Mutating an antibody Fv against MutS

The target was the DNA mismatch repair protein MutS from Oscillospiraceae, possibly a single domain of it.

Target sequence: MKITRKSSSTLSVDIHGMREREAKFRLESLIENGSADITRLEIIHGFNGGTVLQSLVRSGLEAKRIKEIRPGDNSGQTIIILKQGEK

Starting design: VH: QVQLKQSGPGLVQPSQSLSITCTVSGFSMTGSLIHWVRQSPGKGLEWLGVIAYKGGKYYNTPFTSRLSINKDNSKSQVFFKMNSLQSNDTAIYYCARSIVDPNLFLDYWGQGTLVTVSA VL: DILLTQSPVILSVSPGERVSFSCRASQSVSDSLHWYQQRTNGSPRLLIKYASELESGIPSRFSGSGSGTDFTLSINSVESEDIADYYCQQDYSLPLTFGAGTKLELK

Co-folded model of the target and the binder:
Amino acid sequence: MKITRKSSSTLSVDIHGMREREAKFRLESLIENGSADITRLEIIHGFNGGTVLQSLVRSGLEAKRIKEIRPGDNSGQTIIILKQGEK
Amino acid sequence: QVQLKQSGPGLVQPSQSLSITCTVSGFSMTGSLIHWVRQSPGKGLEWLGVIAYKGGKYYNTPFTSRLSINKDNSKSQVFFKMNSLQSNDTAIYYCARSIVDPNLFLDYWGQGTLVTVSA
Amino acid sequence: DILLTQSPVILSVSPGERVSFSCRASQSVSDSLHWYQQRTNGSPRLLIKYASELESGIPSRFSGSGSGTDFTLSINSVESEDIADYYCQQDYSLPLTFGAGTKLELK
């Protein structure tokens, strides 16, 4: 999993080529237990290995901090908006 | 002062279960993951699995059928259980912390528990 | 699983010498590589995170470099307290994996 900080509130997260079970664990952990200052995740998951990672990110994540999920610029990207956390 | 303190038996009979408790202090588990790593002369450092504060778990594939990691957040404790031990499970077992960061580096380690499985 | 190959197995140096430890990954791990020190009878201690970032409380004689597949830990002037085993670890992919270690000896 490759992480790039885009701003004080935005991370880019590359899960391309990861197994679904690993991606689910790491994304849910980042979302629920990560910095309260991060409110936007730009997830790069690809489309090439089928839609397993896309479906995971768009409908399979179990995390209370998720406010909204939007398609990204293409089928290989999804945007997650997080609730502003009180931690 | 961040501390991870381990307790549990040192001598285990073949086919028995191993249980180790990791008690954490000096930090909130809310922002942390607790990992289990063992160290043996034959295999070196070997990652076994991890538990997140919100309950997510991930086990290393060879151990999925016999490993169970649980926690009690109110007591700041993480429980490691591994079933069906054999002589090649003889090792020092560690609990270790990663902070909530995209990366999983282990910044604090327990003192280790030497586990000997008699032949 | 990502294999980490450390070399050499043993480093023997005199006090004050510069020493370098090598870690090679079987595939790119970006900068997701970390270094640990383990003294005899001790637990591992985090030295370097993200290939090059010195952990708080670690002496400045330690440094790390590299990205992708090739990584180096360096001590610019070895002290007697640096006698230990040194391990690299990746977290680019689960399971977490460690190198087999390099032993640092004096003389």

All structures and binding effects here were predicted by a model, and none is an experimental finding. H: and L: mark the binder's heavy and light chains, each numbered sequentially; residues without a prefix belong to the target.

The starting design, the first reference, sat against a target helix. H:Leu33, H:Val50 and H:Tyr58 gathered around Phe25, and the tyrosine also lay against Arg21 and Glu22. In CDR-H3, H:Val100 met Asn33 and Gly34, and H:Pro102 met Ile3. The backbones of H:Pro102, L:Asp91 and L:Tyr92 hydrogen bonded to Arg26, and L:Tyr92 also paired with the Met1 backbone. L:Leu94 rested against Glu22 and Arg26, with a backbone hydrogen bond to the glutamate.

In trial 1, predicted binding after H:alanine 52 to leucine and H:leucine 104 to phenylalanine deteriorated. Both original side chains had only brushed the target. H:Leu52 in CDR-H2 now pressed against Phe25 and Ser29, and H:Phe104 in CDR-H3 against Phe25 and Arg26, while H:Leu33 lost Phe25. The added bulk may have crowded that ring, though the contacts gave no clear cause.

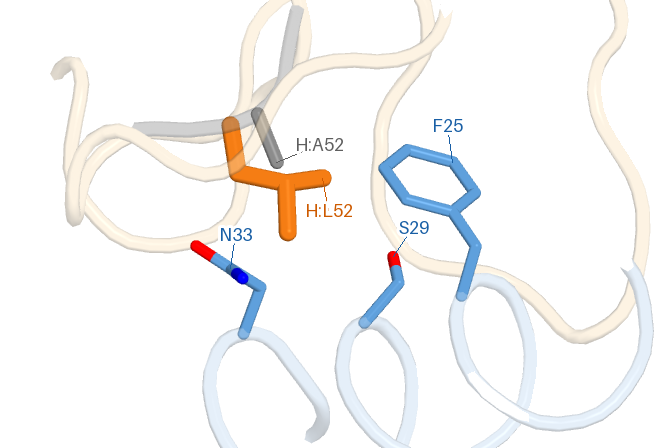
H:alanine 52 to leucine near Phe25, Ser29 and Asn33, with the old side chain gray, the new one orange and target residues blue. The close-ups each come from a single predicted structure, whose polar contacts are dashed; a bond that most other predictions lack is treated as absent in the text.

In trial 2, H:leucine 104 to arginine with L:tyrosine 92 to phenylalanine was predicted to be strongly detrimental to binding. H:Arg104 put a positive charge close to Arg26, where repulsion was likely. L:Phe92, in CDR-L3, lacked the backbone hydrogen bonds to Met1 and Arg26. Either change could have contributed.

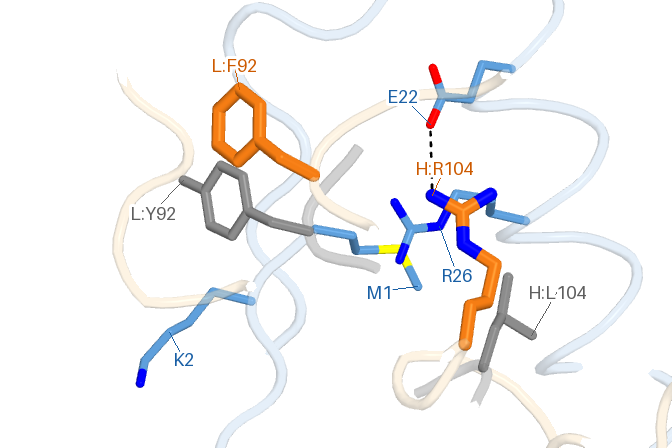
L:tyrosine 92 to phenylalanine and H:leucine 104 to arginine, with Met1, Lys2, Glu22 and Arg26.

Trial 3 combined H:tyrosine 58 to histidine, L:serine 93 to tryptophan and L:leucine 94 to tyrosine, which tended to worsen modelled binding severely. The binder could not be placed reliably, so there were no new contacts to read. H:Tyr58 and L:Leu94 had both lain against Glu22, and altering them together may have unsettled that end of the site.

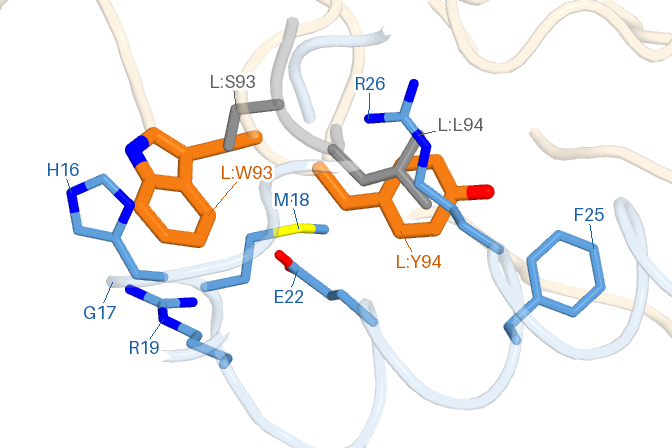
L:leucine 94 to tyrosine and L:serine 93 to tryptophan, with His16 through Arg19, Glu22, Phe25 and Arg26.

With H:tyrosine 58 to aspartate alone in trial 4, predicted affinity fell sharply. The aspartate formed a salt bridge with Arg21 but gave up the ring's contact across Arg21, Glu22 and Phe25, and H:Leu33 also left Phe25. An exposed charge pair was apparently a poor substitute for a broad aromatic surface.

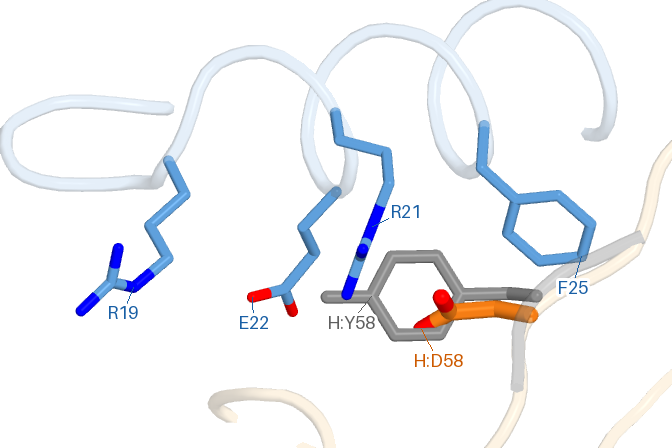
H:tyrosine 58 to aspartate, with Arg19, Arg21, Glu22 and Phe25.

In trial 5, H:alanine 52 to asparagine, H:tyrosine 53 to leucine and L:tyrosine 92 to threonine made the binder an essentially unchanged partner in the model. H:Asn52 met Phe25 and hydrogen bonded to Ser29, while H:Leu53 only grazed Asn33, as the tyrosine had. L:Thr92 kept the backbone bonds to Met1 and Arg26, so these did not require a ring. The H:Ser32 backbone gained a bond to Asn33, but H:Leu33 lost Phe25 and H:Val100 lost Gly34. The starting design remained the reference.

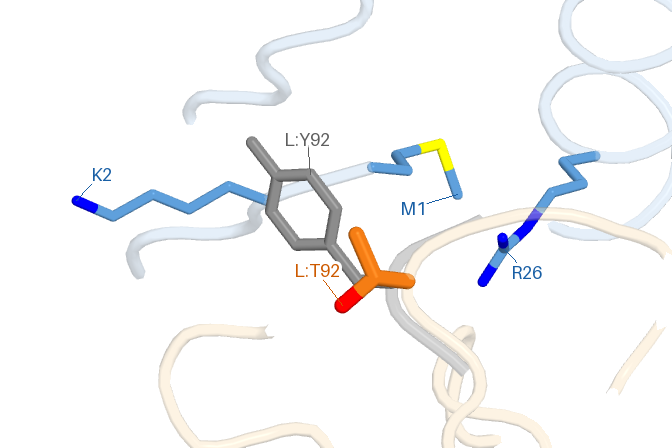
L:tyrosine 92 to threonine, with Met1, Lys2 and Arg26.

In trial 6, computed binding after H:tyrosine 53 to tryptophan and H:tyrosine 58 to asparagine deteriorated greatly. H:Trp53 still only skimmed Asn33. H:Asn58 kept Phe25 but let go of Arg21 and Glu22, and a new salt bridge from L:Asp91 to Arg26 did not compensate. As in trial 4, losing the tyrosine's surface was the likely cause.

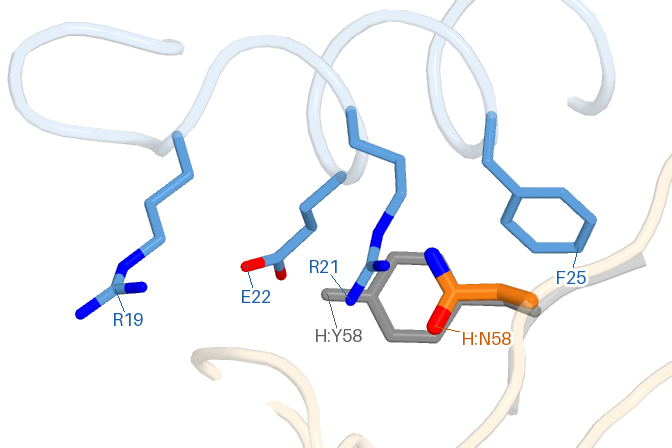
H:tyrosine 58 to asparagine, with Arg19, Arg21, Glu22 and Phe25.

In trial 7, H:leucine 104 to tyrosine, L:aspartate 91 to tryptophan and L:leucine 94 to histidine were together predicted to be highly detrimental. No dependable bound arrangement emerged. All three positions had bordered Arg26, so the rings may have overfilled that space, but no contacts were available to check this.

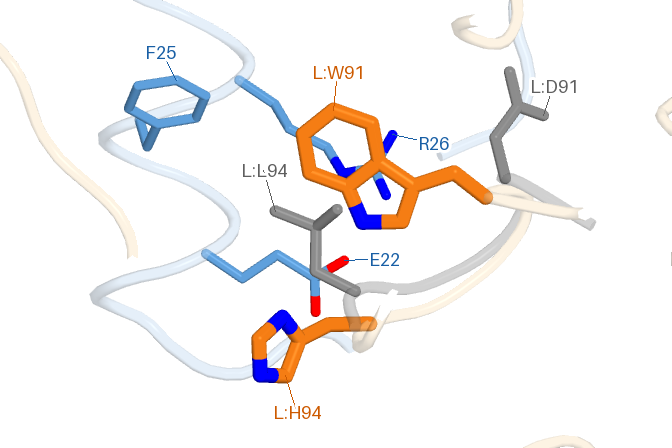
L:leucine 94 to histidine and L:aspartate 91 to tryptophan, with Glu22, Phe25 and Arg26.

Trial 8 paired H:lysine 54 to asparagine with H:proline 102 to glutamate, which tended to improve modelled binding. The lysine had hardly reached the helix, whereas H:Asn54 hydrogen bonded to Glu32 and, through its backbone, to Asn33. H:Glu102 kept the backbone bond to Arg26 but lost Ile3. H:Ala52, H:Tyr53 and H:Val100 settled against Phe25, Asn33 and Ser29 respectively, while the H:Leu33, H:Val100 and L:Asp91 contacts with Phe25, Gly34 and Arg26 lapsed. A short amide plausibly suited this polar end of the helix, though neither mutation was tested alone. Both entered the reference.

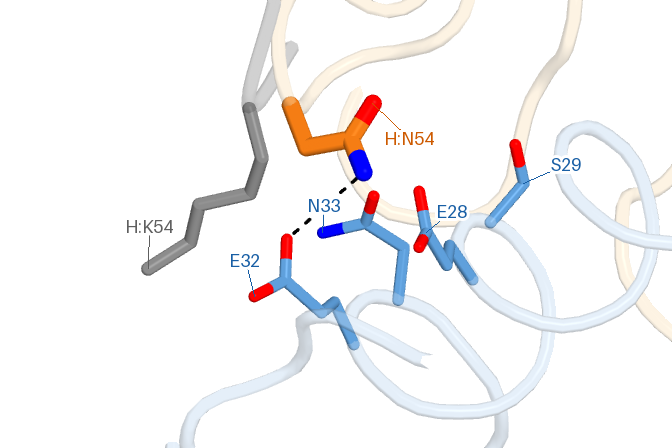
H:lysine 54 to asparagine, with Glu28, Ser29, Glu32 and Asn33.

With H:tyrosine 58 to tryptophan, L:serine 93 to lysine and L:leucine 94 to histidine in trial 9, predicted affinity fell. H:Trp58 covered the same residues as tyrosine, L:Lys93 stayed marginal, and L:His94 added a side-chain hydrogen bond to Glu22. H:Asp101 gained a salt bridge with Arg5 and H:Asn103 a bond to the Ile3 backbone, but H:Asn54 and H:Val100 both lost Asn33. Those losses may have mattered, although the contacts did not clearly explain the decline.

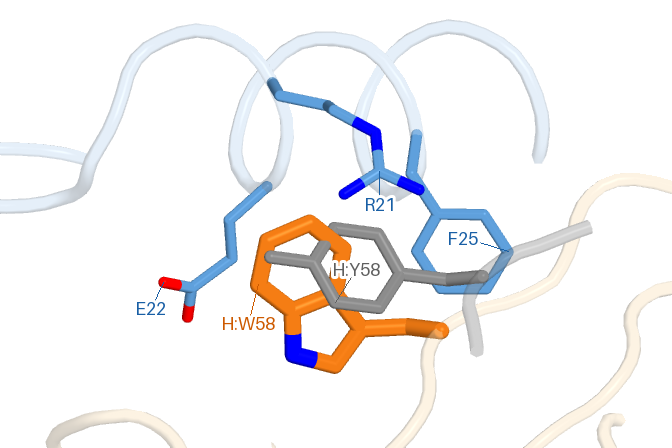
H:tyrosine 58 to tryptophan, with Arg21, Glu22 and Phe25.

In trial 10, H:valine 100 to leucine and H:aspartate 101 to methionine left the binder a comparable partner in the prediction. H:Leu100 added Leu30 to the valine's contacts with Ser29 and Asn33, and H:Met101 reached Leu11, where the aspartate had made no firm contact. Loss of a salt bridge between L:Asp31 and Lys2 may have offset the extra hydrophobic contact. Neither mutation was kept.

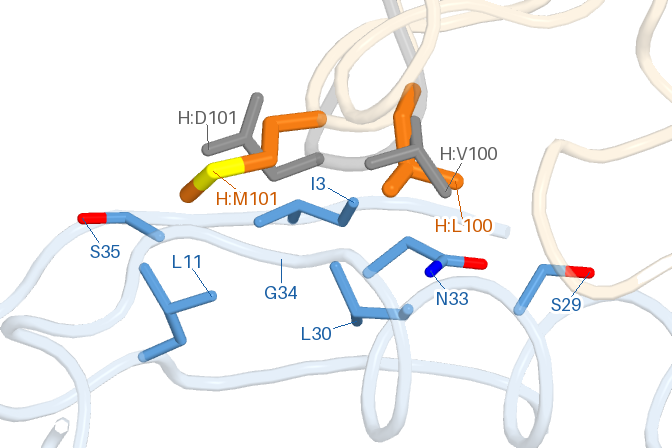
H:valine 100 to leucine and H:aspartate 101 to methionine, with Ile3, Leu11, Ser29, Leu30 and Asn33 through Ser35.

In trial 11, predicted binding after H:asparagine 54 to histidine and H:glycine 56 to serine remained comparable. H:His54 lay along Ser29, Glu32 and Asn33, kept the backbone bond to Asn33, and moved the side-chain hydrogen bond from Glu32 to Asn33. H:Ser56 met Phe25 more firmly than glycine had. Position 54 seemed to accept either polar residue, and the reference stood.

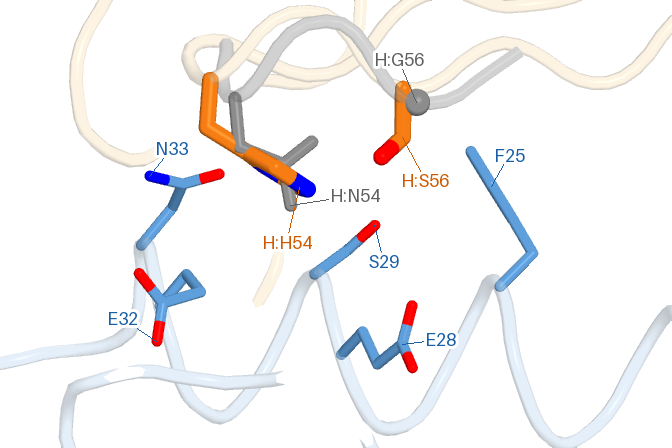
H:asparagine 54 to histidine and H:glycine 56 to serine, with Phe25, Glu28, Ser29, Glu32 and Asn33.

In trial 12, L:tyrosine 92 to leucine alone was predicted to be beneficial for binding. In the current reference, the tyrosine only brushed Met1, His16 and Glu22. Leucine restored the backbone pairing with Met1. In CDR-H3, H:Asp101 gained a salt bridge with Arg5 and a bond to the Ser35 backbone, and H:Asn103 bonded to the Ile3 backbone. The smaller side chain may have let this version of the binder sit better against the target's N-terminus. The mutation was carried forward.

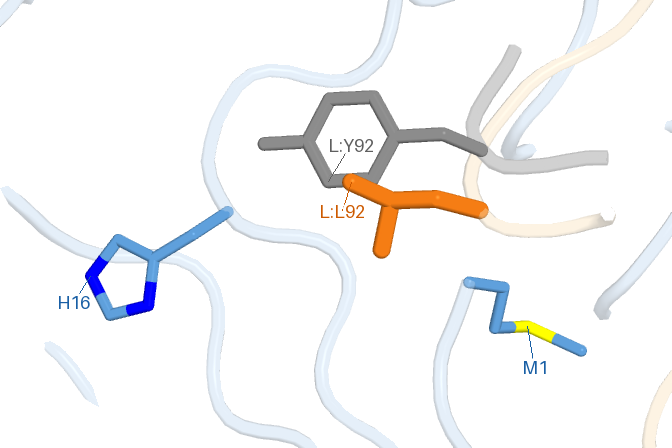
L:tyrosine 92 to leucine, with Met1 and His16.

Trial 13 introduced H:asparagine 103 to aspartate and H:leucine 104 to asparagine, which tended to worsen computed binding. H:Asp103 exchanged the Ile3 backbone bond for a salt bridge with Lys2; unlike an amide, a carboxylate cannot donate a hydrogen bond. H:Asn104 drew back from Arg26, against which the leucine had come to rest. H:Asp101 lost Arg5 and Ser35, and L:Ser30 lost its hydrogen bond to Lys2. The new charge pair apparently did not repay these losses.

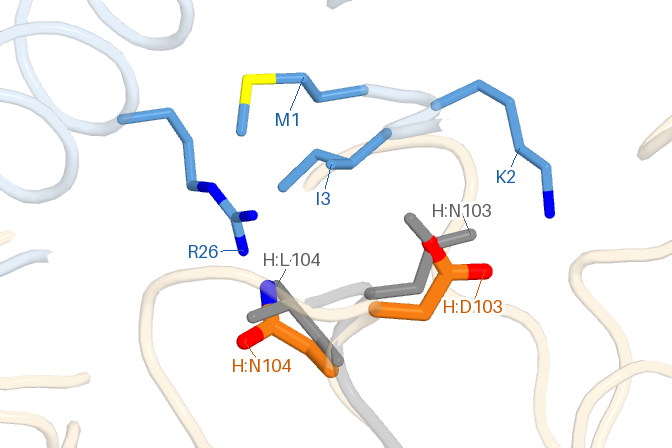
H:asparagine 103 to aspartate and H:leucine 104 to asparagine, with Met1 through Ile3 and Arg26.

With L:serine 32 to leucine, L:serine 93 to arginine and L:leucine 94 to phenylalanine in trial 14, predicted affinity rose. Both serines had been largely idle. L:Leu32 in CDR-L1 now leaned against Lys2, and L:Arg93 stretched over Gly17 and Met18 to hydrogen bond with the His16 backbone. L:Phe94 kept the Glu22 contacts and extended to Phe25 and Arg26. H:Asp101 and H:Asn103 closed onto Gly34 and Ile3, though the H:Asp101 salt bridge with Arg5 and the H:Glu102 backbone bond to Arg26 disappeared. The wider light-chain footprint probably drove the gain, and all three mutations entered the reference.

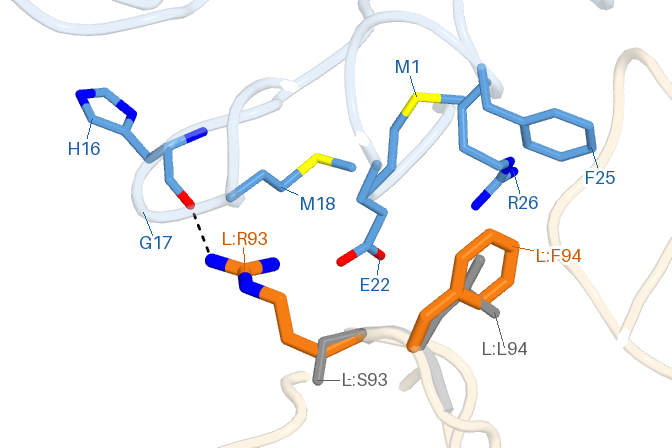
L:leucine 94 to phenylalanine and L:serine 93 to arginine, with His16 through Met18, Glu22, Phe25 and Arg26.

In trial 15, H:aspartate 101 to valine, L:leucine 32 to tyrosine and L:phenylalanine 94 to leucine made the binder a looser predicted partner. H:Val101 met Leu30 and Gly34 but could not keep the Ser35 hydrogen bond. L:Tyr32 retained Lys2 and added a bond to the Ile3 backbone, while L:Leu94 lost Phe25. H:Asn54 shifted from Glu32 toward Asn33 and H:Val100 gained Leu30, but H:Ala52 left Phe25 and H:Tyr53 left Asn33. Thinner coverage of Phe25 and the lost Ser35 bond were plausible causes.

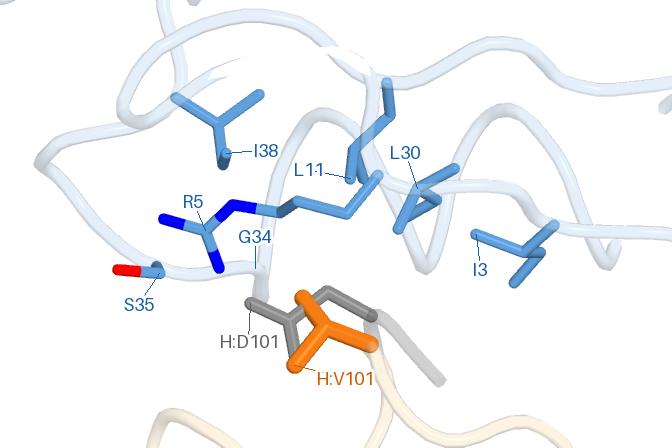
H:aspartate 101 to valine, with Ile3, Arg5, Leu30, Gly34, Ser35 and Ile38.

The best design was that of trial 14, carrying H:Asn54, H:Glu102, L:Leu32, L:Leu92, L:Arg93 and L:Phe94. Its predicted binding was far better than the starting design's, and its interface was modelled with confidence.

Final design: VH: QVQLKQSGPGLVQPSQSLSITCTVSGFSMTGSLIHWVRQSPGKGLEWLGVIAYNGGKYYNTPFTSRLSINKDNSKSQVFFKMNSLQSNDTAIYYCARSIVDENLFLDYWGQGTLVTVSA VL: DILLTQSPVILSVSPGERVSFSCRASQSVSDLLHWYQQRTNGSPRLLIKYASELESGIPSRFSGSGSGTDFTLSINSVESEDIADYYCQQDLRFPLTFGAGTKLELK

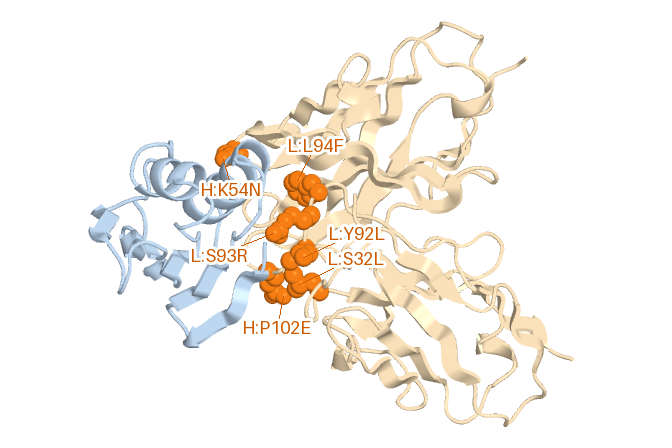
The whole final complex, with the target pale blue, the binder pale orange and side chains that differ from the start as orange spheres.

Overall, the predictions favored aromatic and nonpolar cover for the helix from Arg21 to Arg26, supplied by H:Tyr58, L:Phe94, H:Val50, H:Ala52 and H:Leu104. Around Glu32 through Ser35 they favored compact hydrogen-bonding side chains, asparagine or histidine at H:54 and aspartate at H:101, although methionine at H:101 was tolerated alongside H:Leu100. At the N-terminus they favored L:Leu92 pairing its backbone with Met1, H:Asn103 bonding to Ile3, and L:Ser30, L:Asp31 and L:Leu32 around Lys2, with the long L:Arg93 reaching the His16 loop. They disfavored small polar replacements for H:Tyr58, a positive charge beside Arg26, several new rings at once around that arginine, and salt bridges gained at the cost of close packing or bonds to the target backbone. Only the preferences for H:Tyr58 over aspartate and L:Leu92 over tyrosine rested on single mutations; the rest were inferred from combinations.